Scientist: The target is a cytidyltransferase-like domain-containing protein: MKYSMFVGRWQPLHKGHLWLINERLKEGKNVWLAIRDVKPDENNPWTAEEIEKMIHEGELKDLISDGRVVTSIIPDIESINYGRGVGYDIIEHIPPNEIGEISATSIRDQMRKDGKL

The starting antibody Fv, with heavy (HC) and light (LC) chains each numbered sequentially, is: VH: EVQLLESGGGLVQPGGSLRLSCAASGFTFDLYSMSWVRQAPGKGLEWVSSITFLLDLIYYADSVKGRFTISRDNSKNTLYLQMNSLRAEDTAVYYCARLLGLFAGGSDDEPVWGQGTTVTVSS VL: QAVLTQPASLSASPGASASLTCTLRSGINVGRYSIYWYQQKPGSPPQYLLRYYSDSFKQQGSGVPSRFSGSKDASANAGILLISGLQSEDEADYYCMIHHKSAYVFGGGTKLTVL

Backbone model:
Amino acid sequence: MKYSMFVGRWQPLHKGHLWLINERLKEGKNVWLAIRDVKPDENNPWTAEEIEKMIHEGELKDLISDGRVVTSIIPDIESINYGRGVGYDIIEHIPPNEIGEISATSIRDQMRKDGKL
Amino acid sequence: EVQLLESGGGLVQPGGSLRLSCAASGFTFDLYSMSWVRQAPGKGLEWVSSITFLLDLIYYADSVKGRFTISRDNSKNTLYLQMNSLRAEDTAVYYCARLLGLFAGGSDDEPVWGQGTTVTVSS
Amino acid sequence: QAVLTQPASLSASPGASASLTCTLRSGINVGRYSIYWYQQKPGSPPQYLLRYYSDSFKQQGSGVPSRFSGSKDASANAGILLISGLQSEDEADYYCMIHHKSAYVFGGGTKLTVL
Repeated sequence: MKYSMFVGRWQPLHKGHLWLINERLKEGKNVWLAIRDVKPDENNPWTAEEIEKMIHEGELKDLISDGRVVTSIIPDIESINYGRGVGYDIIEHIPPNEIGEISATSIRDQMRKDGKL
Repeated sequence: EVQLLESGGGLVQPGGSLRLSCAASGFTFDLYSMSWVRQAPGKGLEWVSSITFLLDLIYYADSVKGRFTISRDNSKNTLYLQMNSLRAEDTAVYYCARLLGLFAGGSDDEPVWGQGTTVTVSS
Repeated sequence: QAVLTQPASLSASPGASASLTCTLRSGINVGRYSIYWYQQKPGSPPQYLLRYYSDSFKQQGSGVPSRFSGSKDASANAGILLISGLQSEDEADYYCMIHHKSAYVFGGGTKLTVL
């Protein structure tokens, strides 16, 4: 079984991320969300375990139950390295402008203004 | 401001058909799963059908399978429910709802209900 | 056997607290579900109150007073809606909901009377 991997902090997972994931799902691919285990700070207010639970309880819940999406917590990374013939594609997804403007920073800022973070 | 506005209800005879519409505004409609929920007079809430954002997967309550068809038109921000072979027990207020959101906070991430549209199936 | 069971009615005095239960069917573990709560007054659509999965994963609905809170009783396999400092305006029907096997499942509702 092969997976389309997405690597991120997901602080938090948002609609823009879901749009990207859906592009692979529409092509019949299974998706692996790798969650970087970052130290909690102002830009990473949730632990990786909390992020994983948030992902499992959202729009991806049924797809995770069906095995179309899997999650795992990975050590934090500083680079991704490859040589010739890695055997997988590296794909950039470019969303429409309104989707690309969605940001985790803006979401966290709004949550703090609302007293929810 | 997130809003859902249903239309298309009315009086219909058993065996008849109606098409409900739900106009959505104030959020990026095509990034959310959408649902229909109904409430018969004096009764509780009953989920009817959902269409998901991810893969446009469609689910129905057993009571409506084969008779009702949910659909959406993302270019018009509109959810539909085609109801065929209507029965007296389908008499209810039909609500359009966004029941599942992202669990990261913000007003975009909580359930939202429309005002409902009334369907009466009677001879 | 219903997936979610709520008592049909509950009465409490102004200023008191009401504890509304939402019991999941045997074999469905409350610990694995977000429990959504809605308030409905006659002639109006349901209004979202809150959801509760855990103390670290919960959400208060916009404009919902803090006297409404959620919890779980694992030994009773139940979600709980607590309404403290009851006011006459809290008299309403209350529904719980879960997202289970791609369906949304509602409890039968509890009519809360404030006397």

Colleague: All structures and binding outcomes here come from prediction, not measurement.

Scientist: What happens with HC S33A in CDR-H1 and HC L55F in CDR-H2?

Colleague: Predicted binding is greatly reduced. In the starting design, our baseline, HC S33 hydrogen-bonds to target E59, while HC L55 rests against target L25 and K26 and bonds through its backbone to target N22. Alanine removes the hydroxyl and phenylalanine adds bulk. Either could hurt, but the mutant has no reliable pose to inspect.

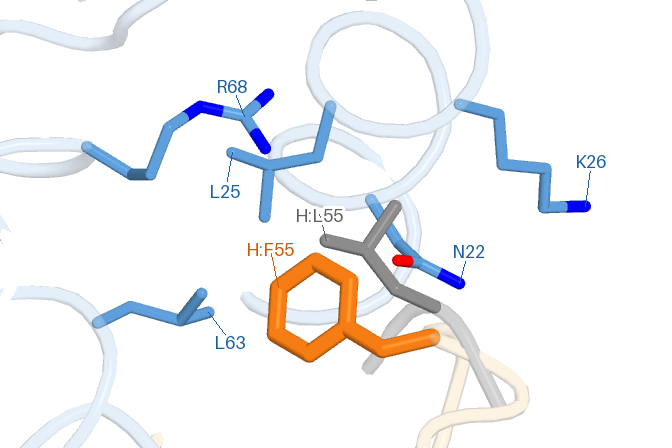
HC L55F overlaid on the baseline pose near target N22, L25 and K26, with the old side chain gray, the new one orange and target residues blue. These views use one predicted model apiece and draw its polar contacts as dashes; the text follows the consensus of the predictions, so the two can differ.

Scientist: How about HC L31E in CDR-H1 with HC G101N in CDR-H3?

Colleague: That design underperforms in silico. HC L31 lies against target K15 and I99, and HC G101 only grazes target G58 and E59. The new contacts are uncertain. Glutamate may spoil a nonpolar contact, or asparagine may restrict a loop that needs glycine's flexibility.

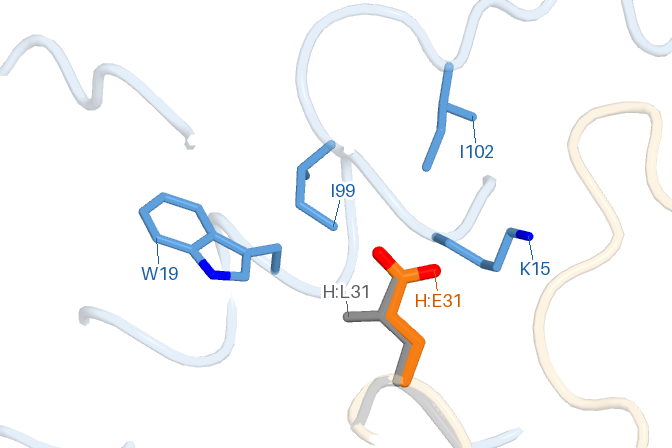
HC L31E overlaid on the baseline pose, beside target K15, W19 and I99.

Scientist: And HC L55F by itself?

Colleague: Predicted binding is reduced, though less than when paired with HC S33A, which suggests that losing the serine carries its own cost. The model cannot place this mutant confidently, but a rigid ring may fit the helical surface at target L25 and K26 less well than leucine.

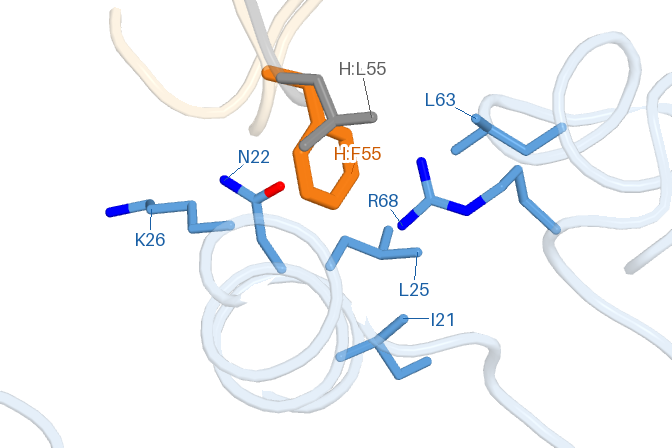
HC L55F superimposed on the baseline pose, with target N22, L25, K26 and L63.

Scientist: What does HC F103D do in CDR-H3?

Colleague: It is expected to hurt. The phenylalanine only brushes target M54, and the aspartate's placement is uncertain, so the contacts explain little. Exchanging a hydrophobic ring for a charge might alter how the loop sits.

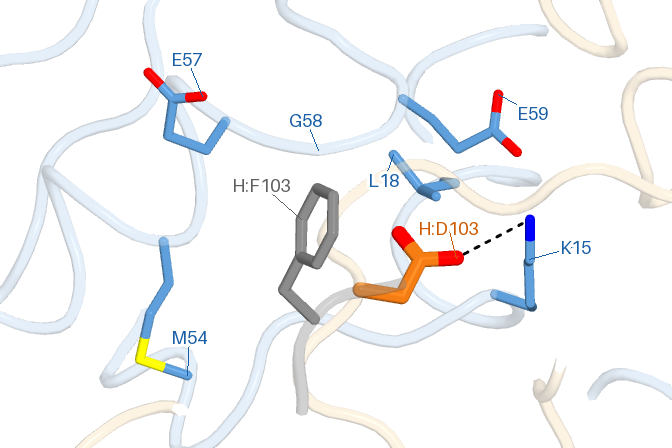
HC F103D with target K15, M54, E57 and E59.

Scientist: What about HC T52G in CDR-H2?

Colleague: By the model, it is less likely to bind. HC T52 has no consistent target contact, and the mutant gives no dependable pose. Any explanation is indirect: glycine may loosen the loop that presents HC F53, L54 and L55 to the target.

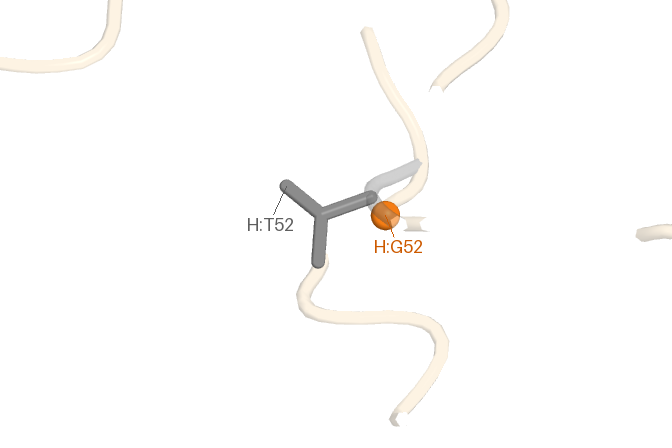
HC T52G overlaid on the baseline pose, with no target residue near enough to draw.

Scientist: How does HC G106K in CDR-H3 fare?

Colleague: It underperforms the baseline in silico. The glycine makes only glancing contact with target M111 and K116. Lysine could crowd that spot or be repelled by target K116, although its position is too uncertain to tell.

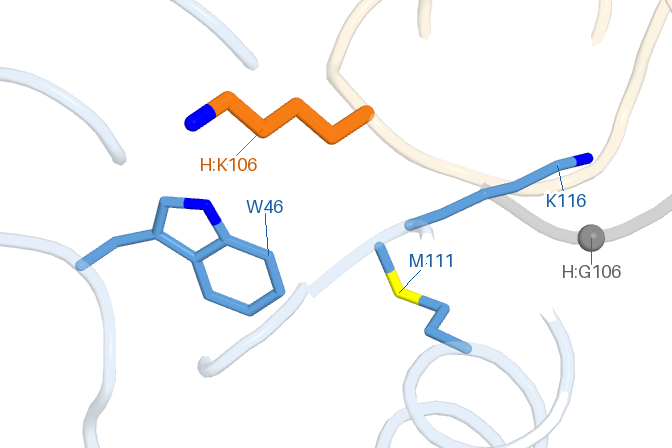
HC G106K laid onto the baseline pose, near target W46, M111 and K116.

Scientist: Suppose HC F103D is combined with LC Y33D in CDR-L1?

Colleague: Predicted binding is improved, and both mutations enter the baseline. LC Y33 hardly engages target K61, whereas LC D33 forms a salt bridge with it. HC D103 has no consistent target contact here. Since HC F103D alone is unfavorable, the gain points to LC Y33D, plausibly through that charge pair, though it is never seen without its partner mutation.

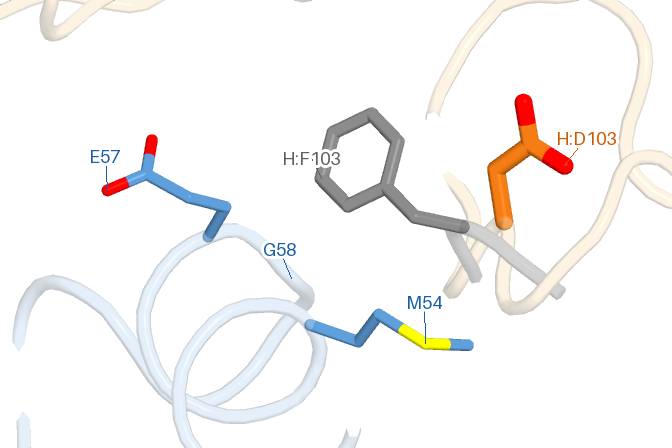
HC F103D beside target M54, E57 and G58.

Scientist: On that baseline, what does HC F53M in CDR-H2 do?

Colleague: It reduces predicted binding. Both side chains lean on target L18, so the contact partner does not explain the difference. Flexible methionine may cover this helical patch less effectively than a flat aromatic ring.

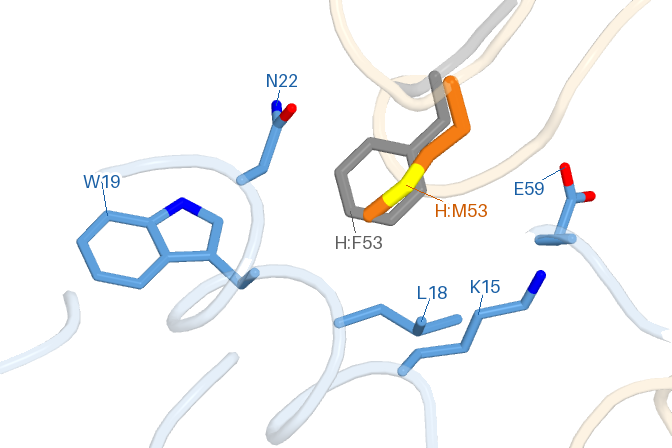
HC F53M with target K15, L18, W19 and E59.

Scientist: And HC F53V?

Colleague: It underperforms by a wide margin in silico. Valine touches target E59 instead of L18, and the backbone hydrogen bond from HC L31 to target K15 disappears. The short, branched side chain probably cannot reach the hydrophobic patch, with consequences for the neighboring loop.

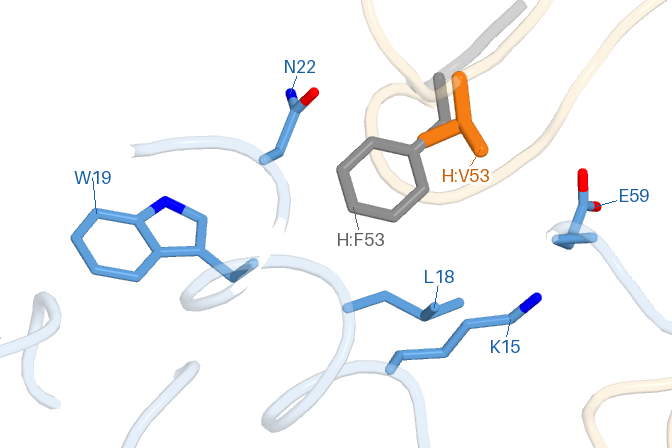
HC F53V among target K15, L18, W19 and E59.

Scientist: What of HC F53H together with HC L100Y in CDR-H3?

Colleague: Predicted binding drops sharply. In the baseline, HC F53 meets target L18 and HC L100 meets target E59. Histidine makes the first site more polar and tyrosine makes the second bulkier. With no trustworthy pose and neither mutation isolated, the cause stays open.

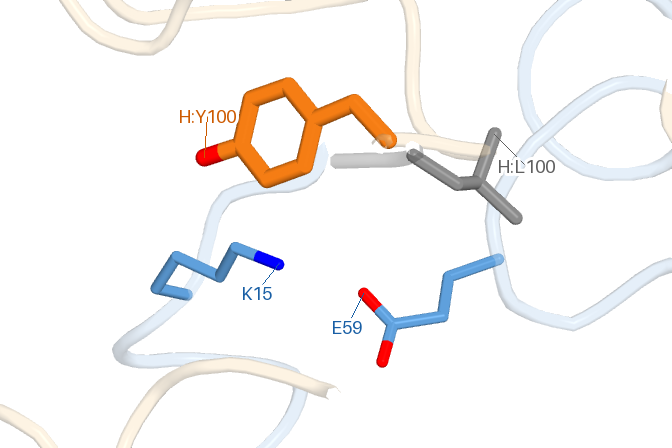
HC L100Y near target K15 and E59.

Scientist: How does HC L31Q compare with the baseline?

Colleague: The model makes it much less likely to bind. Leucine sits against target K15 and I99, and its backbone hydrogen-bonds to that lysine. Glutamine's contacts cannot be assigned, but its polar amide is probably a poor match for isoleucine and the hydrocarbon stem of lysine. That reading also fits the design containing HC L31E.

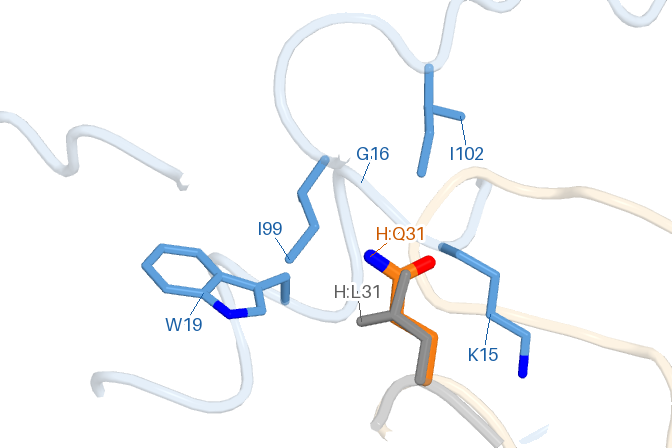
HC L31Q superimposed on the baseline pose, with target K15, W19 and I99.

Scientist: What happens with HC A104L in CDR-H3 and LC H99R in CDR-L3?

Colleague: The pair is expected to hurt considerably. HC A104 nestles against target P12, while LC H99 lightly touches target K61 and D62. Leucine might be too large, or arginine might be repelled by target K61 despite the adjacent acid. No convincing pose emerges to distinguish these ideas.

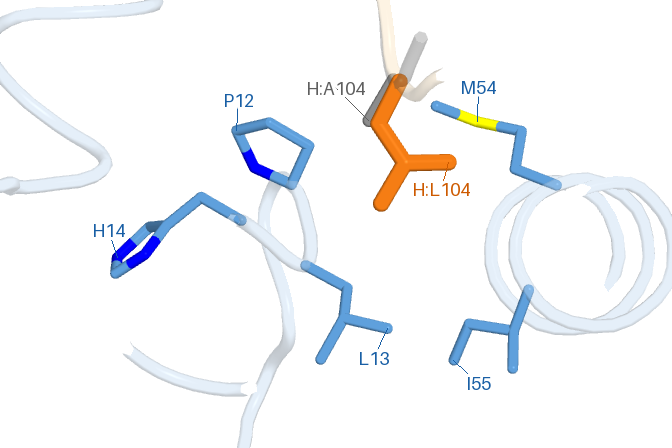
HC A104L with target P12, L13, H14 and M54.

Scientist: And HC G101E with HC G105R, both in CDR-H3?

Colleague: Predicted binding is essentially unchanged, so the baseline stays. Both glycines are marginal contacts. HC E101 still only skims target E59, but HC R105 settles against target M54. Meanwhile, HC S33 loses its hydrogen bond to target E59, LC D33 its salt bridge to target K61, and LC Y53 its packing with target E57. The gain and losses may offset each other.

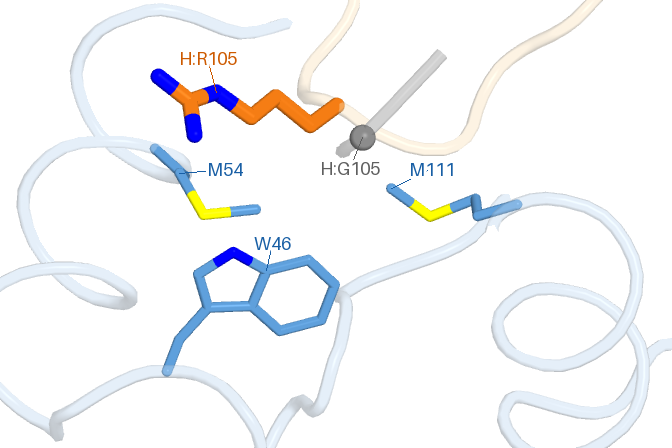
HC G105R beside target W46, M54 and M111.

Scientist: What about HC D30S in CDR-H1 with HC F53W?

Colleague: This design outperforms in silico and becomes the baseline. Where phenylalanine meets target L18, tryptophan spreads across target K15, L18, W19 and E59 and hydrogen-bonds to that glutamate. HC L54 also gains contact with target L18, although HC S33 loses its bond to target E59. Neither residue at HC position 30 holds a target contact. The broad indole ring with its NH donor is therefore the likelier explanation, but the mutations are not separated.

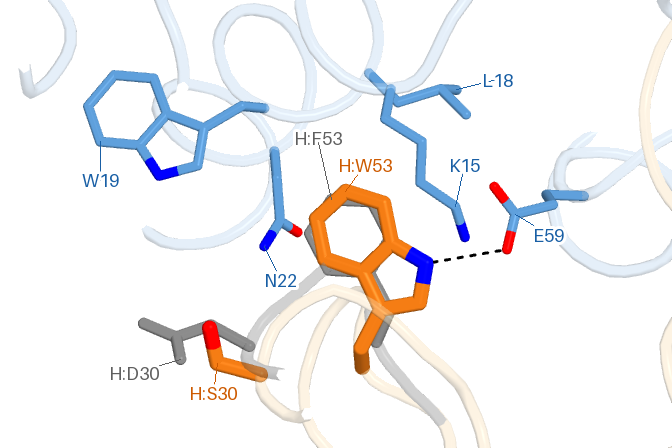
HC F53W and HC D30S with target K15, L18, W19 and E59.

Scientist: How do HC L31K and HC W53K fare together?

Colleague: Predicted binding is strongly reduced, and the binding pose is uncertain. The design gives up both the leucine against target K15 and I99 and the ring spanning target K15, L18 and W19. Lost hydrophobic packing and added positive charge near target K15 could both contribute.

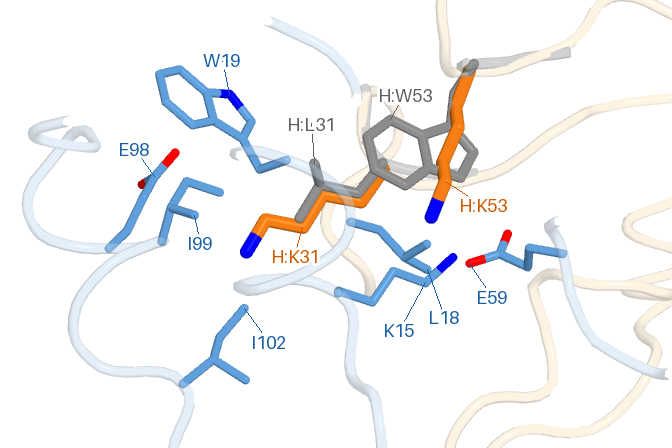
HC W53K and HC L31K overlaid on the baseline pose, near target K15, L18, W19 and I99.

Scientist: And HC W53L with HC D103I?

Colleague: That design is far less likely to bind, by the model. HC L53 keeps only packing with target E59, losing the hydrogen bond and the contacts with target K15, L18 and W19. HC I103 lies against target P12, L13 and M54, where aspartate merely grazes target L13 and H14. Elsewhere, HC S33 regains its bond to target E59 and LC D33 is no longer near the like charge of target E57, but HC L54 and A104 lose packing with target E59 and M54, respectively. The gains apparently cannot cover the losses, though neither mutation can be blamed alone.

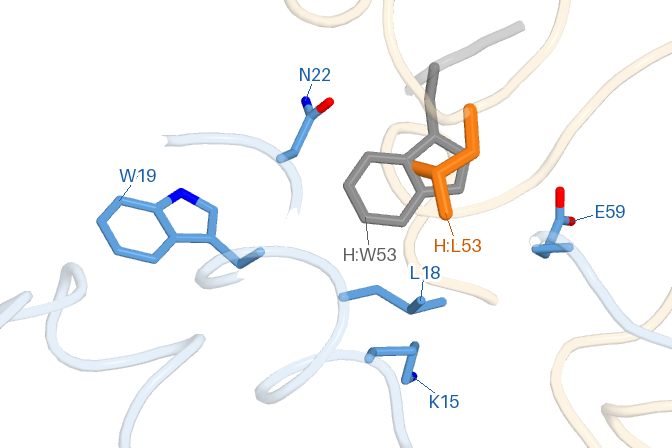
HC W53L among target K15, L18, W19 and E59.

Scientist: What does HC L99G in CDR-H3 do?

Colleague: Predicted binding is greatly improved, and the mutation is kept. Neither leucine nor glycine consistently touches the target, so direct contacts do not explain it. HC L100 and A104 lose their packing with target E59 and M54, respectively, and the close approach of LC D33 to the similarly charged target E57 disappears. Glycine may let the loop relax into a better overall fit.

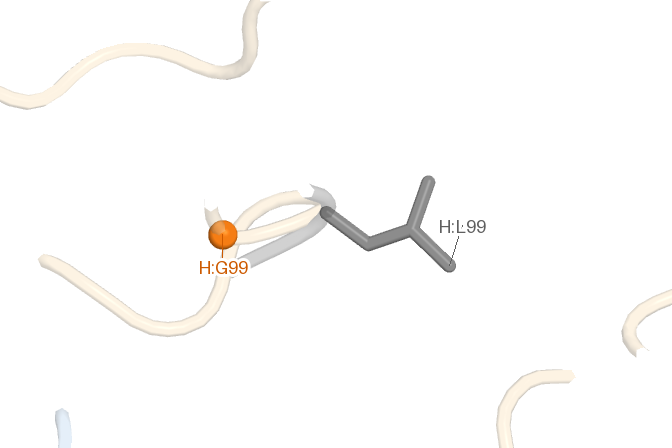
HC L99G, with no target residue close enough to show.

Scientist: Which design comes out best overall?

Colleague: The one carrying HC D30S, F53W, L99G and F103D with LC Y33D. It far outperforms the start in silico and has a confidently modelled interface. Its sequence is: VH: EVQLLESGGGLVQPGGSLRLSCAASGFTFSLYSMSWVRQAPGKGLEWVSSITWLLDLIYYADSVKGRFTISRDNSKNTLYLQMNSLRAEDTAVYYCARGLGLDAGGSDDEPVWGQGTTVTVSS VL: QAVLTQPASLSASPGASASLTCTLRSGINVGRDSIYWYQQKPGSPPQYLLRYYSDSFKQQGSGVPSRFSGSKDASANAGILLISGLQSEDEADYYCMIHHKSAYVFGGGTKLTVL

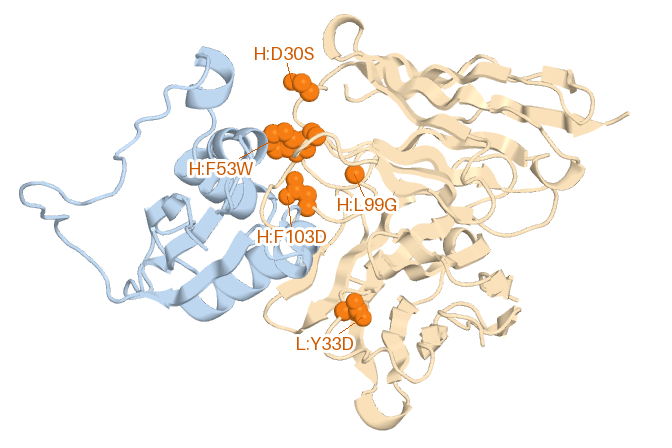
The whole final complex, with the target pale blue, the binder pale orange and side chains that differ from the start as orange spheres.

Scientist: So what does this target want from a binder?

Colleague: The predictions favor hydrophobic coverage of the target's helical stretch from K15 to K26. HC L31 and Y32 meet target K15, HC L54 covers target L18, N22 and L63, and HC L55 meets target L25 and K26. At HC position 53 they favor a large aromatic, with tryptophan covering target K15, L18 and W19 while hydrogen-bonding to target E59.

Around that core, they favor an acid at LC position 33 to pair with target K61. LC Y53 and F57 lay their rings against target K53 and E57, and LC H99 hydrogen-bonds to target D62. In CDR-H3, glycine is preferred at HC position 99, and HC L102 bonds backbone to backbone with target E59. HC D103 ends up in a salt bridge with target K15, but it also sits near the like charge of target E59 and is unfavorable alone, so its value seems to depend on context.

The predictions argue against polar replacements for HC L31, smaller or nonaromatic side chains at HC position 53, phenylalanine at HC position 55, glycine at HC position 52 and lysine at HC position 106.